# Designing a minibinder against an RNase III domain-containing protein

The target is an RNase III domain-containing protein from Malpighiales, possibly a single domain of it: MASCRFTVFALVVLSTYSLAQFGASRKLKSSPFESALDILQNQIGYTFKNIGYLRRAMTHSSFSQENNKALSILGSNVIDTSVSMYYLGKDIEISSKDLNRWISENAKVDTSCAVDGMRLGLHRVVRVSPKTNSTAPTVVCSAFRAIFGAIAIDTRKVDDAGSVFWNVHCSEVGRVMDM

The starting binder has 67 residues and three helices: KSELLDEVRQLLMQLARKFEKDGGSSDFTAQILPAFIRYFADNDDDDDDADEEDLYYARQTLKVILS

Folding the sequences together gives this model.
């Protein structure tokens, strides 16, 4: 029955990572998913007052009835508003055709939204059913959008969510938010 | 289920070997690996199995990291 789990490897890995964390049981420790949410908050530079909004944002509709679809809708509006505010603030005389083009470019799933979401590693954070591919552009993009919907609800300020969007998104404005 | 937990632990051991060999090639891997180890390492809780949702998430995420 040896069926070793290579406990030697487990002990070595545990000895390089502290076991000072205490809980009498697994239930007292942060789950890997909750830890991924903490890492994500650090990456986007925003700490949620109600972490439940981020948890919902990182829950695909394949996983639960309480999922990110509504937050993704709000997040799309936040992004469109933020893009509009940026370009009109830069040039109030921008044509409606050009503004619509910039909004459309930032809304593209495969070339903007999912790219930003993959850069944040959302494919490693979002919860999906076993039959759903967490790396699919539509899955990653809805999670990305839902972050900003969640921030807007948590702060009650669309402007705060828009600021976080610009901090994360650096591709189309010549890296204004890179710094 | 114990079979799912065993699969997660095997994937975790595979990730740990890759991390040791590559020296932490990804900031996410380095930050998340301790959480996986703390949560899924061989505990002596016989009735406190990990939540099934946590097991599904762990399997999915470890496969994505290892791919």
């Amino acid at each position: 029955m040896a069926s070793c789990r290579f406990t030697v490897f487990a002990l070595v890995v545990l000895s390089t990572y502290s076991l000072a964390q205490f809980g009498a049981s697994r239930k007292l420790k942060s789950s890997p998913f909750e830890s991924a949410l903490d890492i994500l908050q650090n990456q986007i530079g925003y700490t949620f007052k109600n972490i439940g909004y981020l948890r919902r944002a990182m829950t695909h509709s394949s996983f639960s009835q309480e999922n990110n679809k509504a937050l993704s809708i709000l997040g799309s509006n936040v992004i469109d508003t933020s893009v509009s505010m940026y370009y009109l603030g830069k040039d109030i005389e921008i044509s409606s055709k050009d503004l619509n083009r910039w909004i459309s470019e930032n809304a593209k799933v495969d070339t903007s939204c999912a790219v930003d979401g993959m850069r944040l590693g959302l494919h490693r954070v979002v919860r999906v059913s076993p039959k759903t591919n967490s790396t699919a552009p539509t899955v990653v993009c809805s999670a990305f959008r839902a972050i900003f919907g969640a921030i807007a609800i948590d702060t009650r300020k669309v402007d705060d969510a828009g600021s976080v969007f610009w901090n994360v998104h650096c591709s189309e404005v010549g890296r204004v938010m890179d710094m | 289920k114990s079979e799912l937990l065993d699969e997660v632990r095997q994937l975790l051991m595979q990730l740990a070997r890759k991390f040791e060999k590559d020296g932490g090639s990804s900031d996410f891997t380095a930050q998340i690996l301790p959480a996986f180890i703390r949560y899924f390492a061989d505990n002596d809780d016989d009735d406190d199995d990990a939540d099934e949702e946590d097991l599904y998430y762990a399997r999915q995420t470890l496969k994505v990291i290892l791919s």

Binder helix 2 initially lies against target Pro32, Ser35, Ala36 and Ile39, while helix 3 follows the target from Arg124 to Pro130. All structures and outcomes here are computed, with no measured affinities behind them. Each mutant is compared with its parent, the best design so far. Target residues are labelled as such, and all others belong to the binder.

1. Phe40, in helix 2, rests against target Pro32. What does Phe40Asn do? Result: The mutant scores far below the parent, with no reliable bound arrangement. A small polar amide is probably a poor replacement for an aromatic ring against proline.

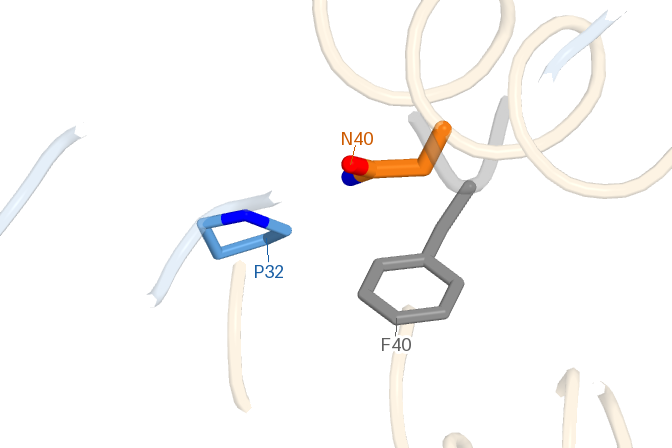
Phe40Asn laid onto the parent's pose near target Pro32, with the old side chain gray, the new one orange and target residues blue. Each close-up shows one of several predicted models, with close polar atoms joined by dashes; the text counts only contacts that most of the models share.

2. Phe28, in helix 2, contacts target Ala36, Ile39 and Arg124, and loop residue Asp45 meets target Ser25. How does Phe28Val with Asp45Gly fare? Result: The pair comes out behind in the prediction. The binder shifts, Val28 only grazes target Gln43, Leu120 and Gly121, and Gly45 has no lasting contact. Tyr57 also loses its hydrogen bond to the backbone of target Arg124. Valine may be too short to fill the ring's place, though the glycine could also contribute.

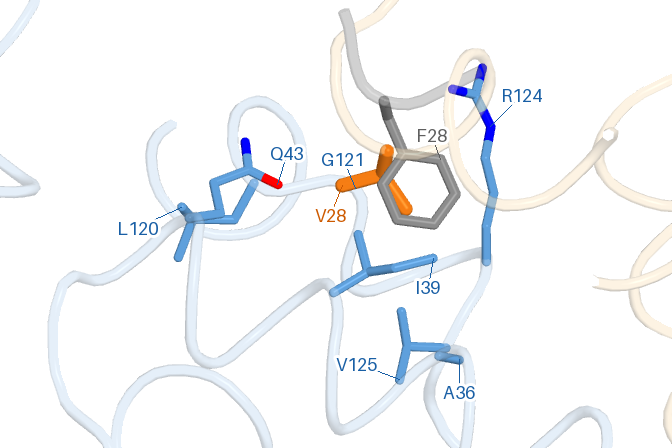
Phe28Val with target Ala36, Ile39, Gln43 and Arg124.

3. Asp6, in helix 1, has no stable contact. Tyr57, in helix 3, sits among target Pro32, Phe33, Val125 and Arg127 and hydrogen-bonds to the backbone of target Arg124. What follows from Asp6Glu with Tyr57Lys? Result: The predicted loss is large, and the binder cannot be placed with confidence. The likelier cause is Lys57, which removes aromatic packing and brings a positive charge near target arginines.

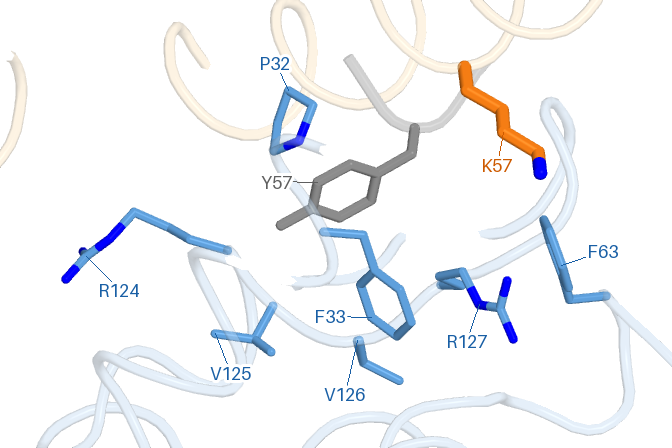
Tyr57Lys laid onto the parent's pose among target Pro32, Phe33, Arg124, Val125 and Arg127.

4. Ala58, in helix 3, makes no consistent contact with the target. What is the effect of Ala58Ser? Result: This mutant comes out ahead in the prediction and becomes the parent. The binder repositions and Ser58 brushes target Pro32, a contact too slight to explain the gain.

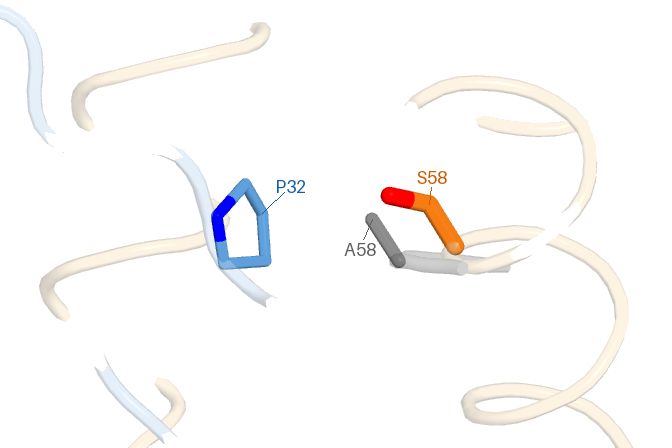
Ala58Ser beside target Pro32.

5. Ala35, in helix 2, lightly touches target Pro32 and Ser35. How does Ala35Val compare? Result: It is far inferior by the score and yields no dependable pose. The branched side chain may crowd a close approach to the target, and valine also suits helices less well than alanine.

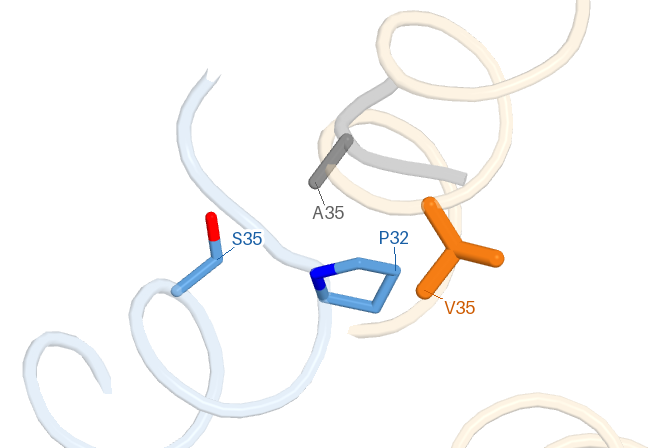
Ala35Val laid onto the parent's pose beside target Pro32 and Ser35.

6. Glu20, in helix 1, grazes target Ala2, and Phe40 now only brushes target Pro32. What happens with Glu20Gln and Phe40Asp? Result: The mutant falls far behind in the prediction, and its placement is uncertain. The resemblance to Phe40Asn suggests that position 40 tolerates small polar side chains poorly, although Gln20 is not tested alone.

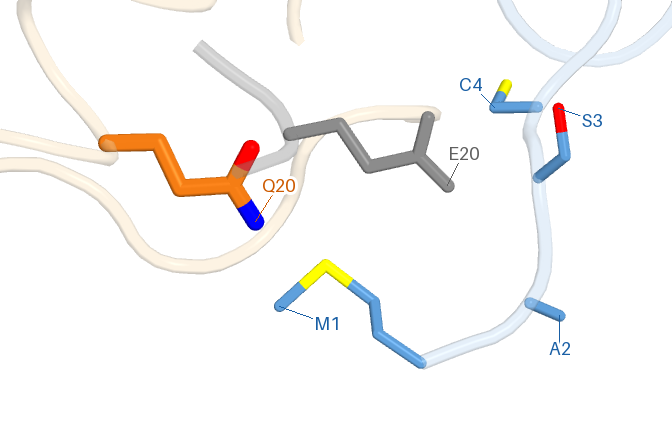
Glu20Gln laid onto the parent's pose near target Met1 through Cys4.

7. In helix 2, Gln31 leans on target Ile39, and Tyr39 on target Ser31 and Pro32. Where do Gln31Leu and Tyr39Ile leave the design? Result: It scores far below the parent, with no credible pose. Isoleucine may fail to cover the surface that the tyrosine ring spans, but either substitution could be responsible.

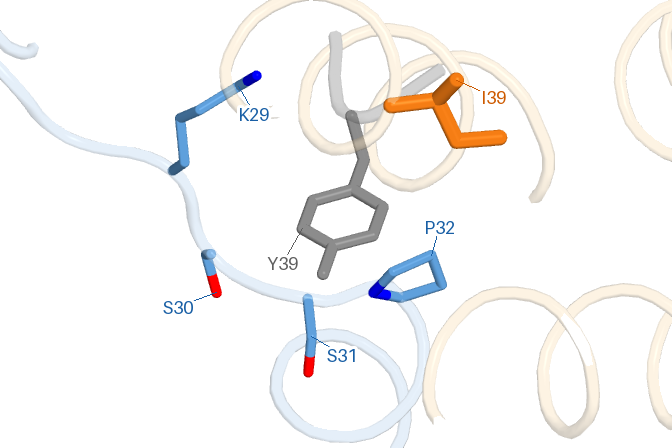
Tyr39Ile laid onto the parent's pose along target Lys29 through Pro32.

8. Leu12, in helix 1, contacts target Phe6, while Phe40 skims target Pro32. What comes of Leu12Ile with Phe40Tyr? Result: The pair is superior by the score and is carried forward. In a shifted pose, both new residues meet target Phe6, Ile37 reaches target Leu14, and Tyr39 adds target Ser30. Tyr57 gains a hydrogen bond to the backbone of target Val125, while Gln60 loses its bonds to target Val126 and Val128. Tyrosine keeps the ring that asparagine and aspartate lack, which plausibly matters, but the gain belongs to the pair.

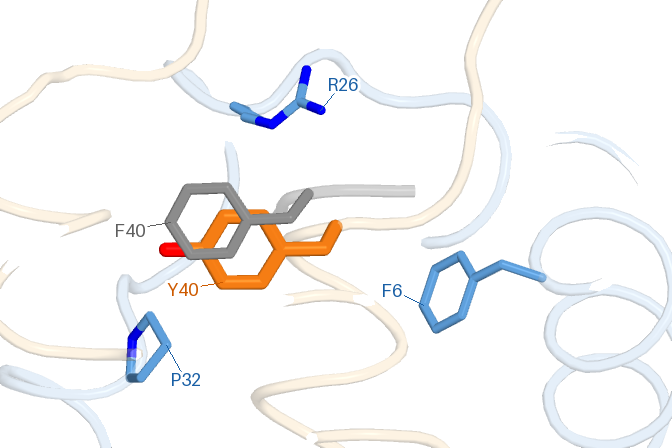
Phe40Tyr with target Phe6, Arg26 and Pro32.

9. Arg17, in helix 1, has no regular target partner, and Tyr39 lies against target Arg26, Ser30, Ser31 and Pro32. How do Arg17Met and Tyr39Trp perform? Result: They bring a large predicted loss. The binder moves, Met17 stays unengaged, and Trp39 retains only target Pro32. Since isoleucine also appears in a losing pair, this site may favor tyrosine's particular shape and hydroxyl over hydrophobic bulk.

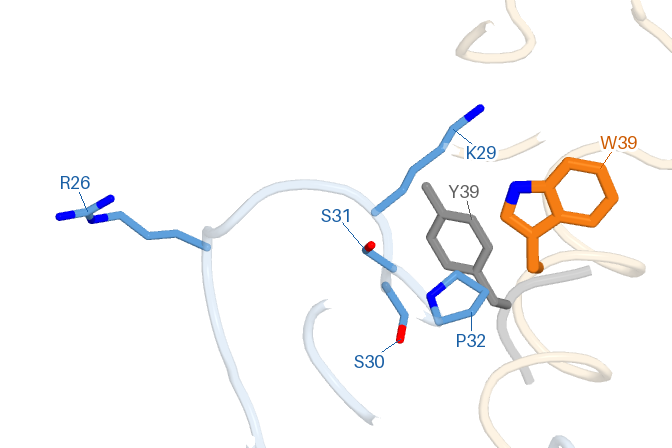
Tyr39Trp with target Arg26 and Lys29 through Pro32.

10. Gln60, in helix 3, now hydrogen-bonds to the backbone of target Thr132. What does Gln60Lys change? Result: The mutant scores about level with the parent and is not kept. Lys60 lies along target Val128 and bonds to the backbone of target Pro130 and Thr132. Both side chains are long hydrogen-bond donors, which may make them interchangeable here.

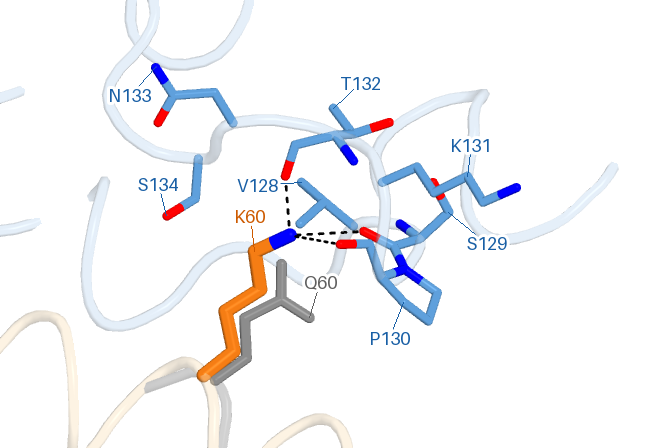
Gln60Lys beside target Val128, Pro130 and Thr132.

11. Loop residue Ala50 grazes target Arg26, and Ile65, in helix 3, rests on target Arg124. How does Ala50Ile with Ile65Leu fare? Result: A predicted gain makes this the new parent. The pose adjusts, Ile50 presses against target Arg26, and Leu65 stays on target Arg124. Gln60 and Thr61 gain hydrogen bonds to the backbone of target Val126 and Arg124, respectively, while Tyr57 loses its bond to target Val125. Better coverage of the arginines' hydrocarbon stems may help, though neither substitution is isolated.

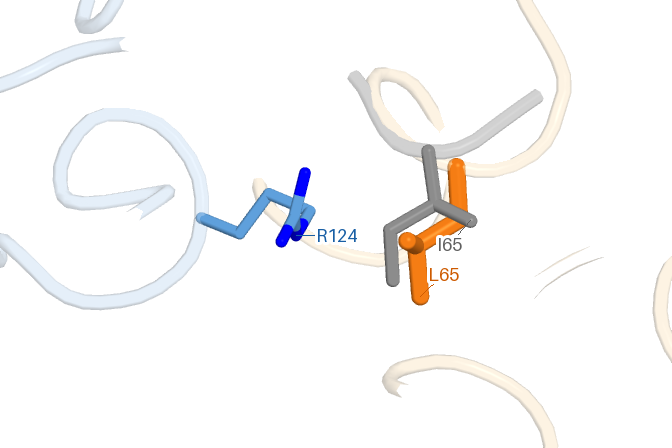
Ile65Leu beside target Arg124.

12. Loop residue Gly24 has no stable contact, and the backbone of Arg38, in helix 2, hydrogen-bonds to target Lys29. What do Gly24Ser and Arg38Ala do? Result: The prediction is essentially unchanged, so the parent stays. Despite a shift in pose, Ser24 remains unengaged and Ala38 keeps the bond, presumably because a backbone interaction does not need the arginine side chain.

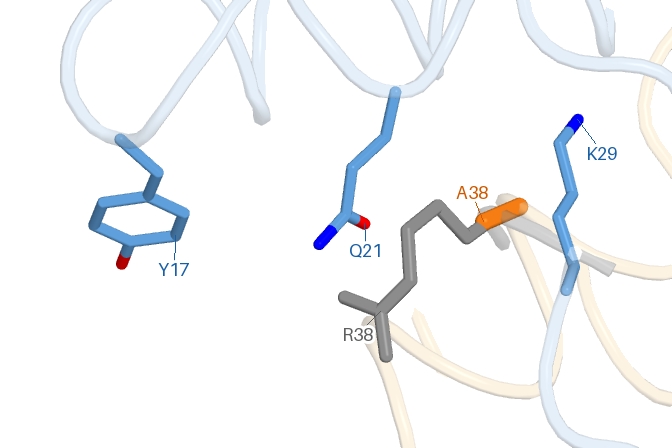
Arg38Ala with target Tyr17, Gln21 and Lys29.

13. Phe28 contacts target Ile39 and Arg124, and Arg38 has its backbone bond to target Lys29. What follows from Phe28Pro with Arg38His? Result: The mutant is inferior by the score. His38 keeps the bond and packs against target Phe22 and Lys29, but Pro28 hardly reaches target Gln43 and Arg124. As the binder moves, helix 1 gains contact with target Phe6, while Glu53 loses its salt bridge to target Arg127 and Tyr56 leaves target Pro130. As with valine, losing the Phe28 ring may unseat neighboring contacts.

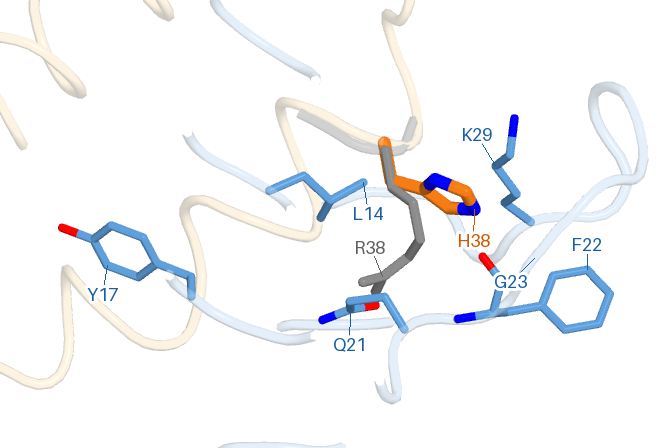
Arg38His with target Tyr17, Gln21, Phe22 and Lys29.

14. Arg9, in helix 1, sits near the like-charged target Arg26, and Tyr57 nestles among target Pro32, Phe33, Val125 and Arg127. What is the effect of Arg9Glu with Tyr57Pro? Result: The pair comes out far behind in the prediction, without a trustworthy pose. Proline removes the aromatic ring and probably distorts helix 3, which could mask any benefit from the charge reversal.

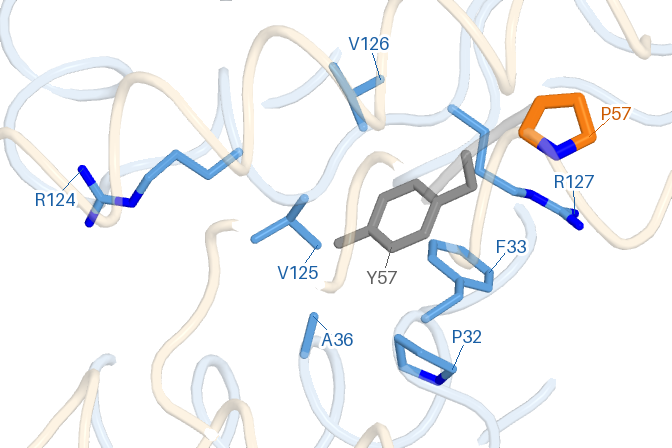
Tyr57Pro laid onto the parent's pose among target Pro32, Phe33, Val125 and Arg127.

15. In the loop before helix 3, Asn43 brushes target Arg26 and Lys29, and Asp47 forms a salt bridge with target Arg26. How do Asn43Asp and Asp47Thr compare? Result: They roughly tie with the parent, which is retained. The pose changes and neither new residue holds a contact, suggesting that this salt bridge contributes little.

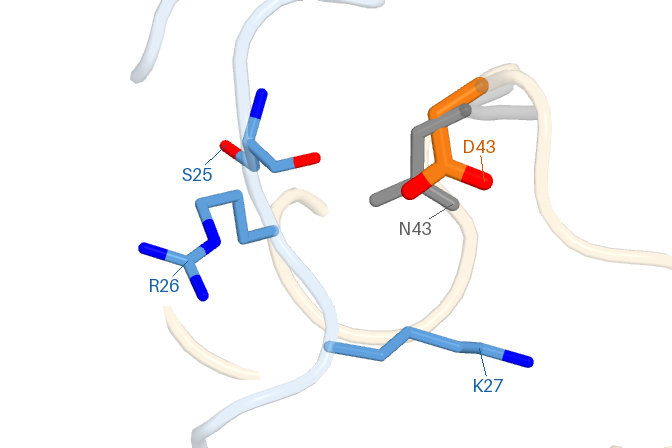
Asn43Asp, with the parent laid onto the mutant's pose, near target Ser25, Arg26 and Lys27.

16. In helix 1, neither Ile12 nor Glu20 now touches the target consistently. What happens with Ile12Leu and Glu20Asp? Result: There is no clear predicted gain or loss, and the parent stands. The binder shifts and Thr61 loses its bond to target Arg124. Both new residues remain unengaged, which probably explains why these conservative substitutions matter little.

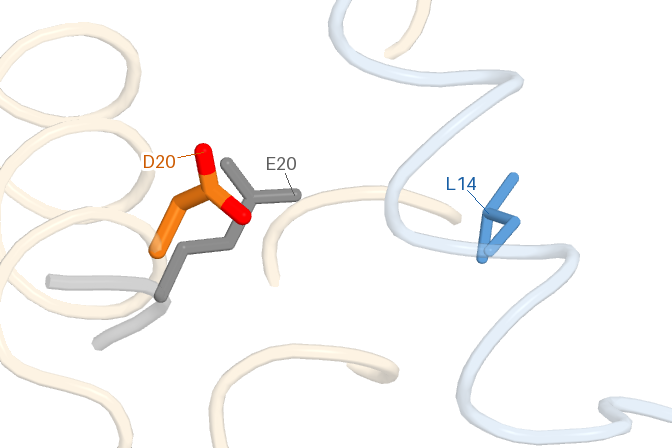
Glu20Asp with target Leu14.

The best design is mutant 11, which carries Leu12Ile, Phe40Tyr, Ala50Ile, Ala58Ser and Ile65Leu. It scores far above the start and has a confidently predicted interface: KSELLDEVRQLIMQLARKFEKDGGSSDFTAQILPAFIRYYADNDDDDDDIDEEDLYYSRQTLKVLLS

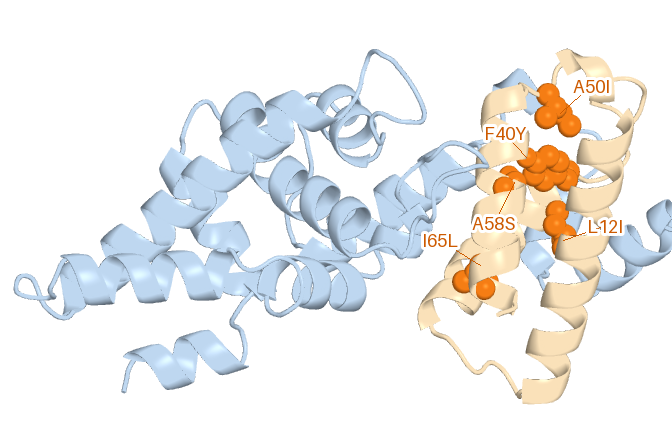
The final complex, with the target pale blue, the binder pale orange and side chains that differ from the start as orange spheres.

The predictions favor an interface built on aromatic side chains: Phe28 against target Ile39 and Arg124, Tyr39 against target Arg26, Ser31 and Pro32, and Tyr57 among target Pro32, Phe33, Val125 and Arg127. They also favor a ring at position 40, alanine at 35 and serine at 58, although these make little direct contact in the best design.

Around this core, the favored design uses aliphatic side chains, with Ile32 on the target helix bearing Ala36, Ile50 on target Arg26 and Leu65 on target Arg124. Acidic Glu53 pairs with target Arg127, and Gln60 and Thr61 hydrogen-bond to the target backbone, with lysine also tolerated at 60. The predictions disfavor small polar residues at 40 and valine at 35. On the evidence of paired substitutions, they also argue against removing the rings at 28 and 57 or replacing Tyr39 with isoleucine or tryptophan.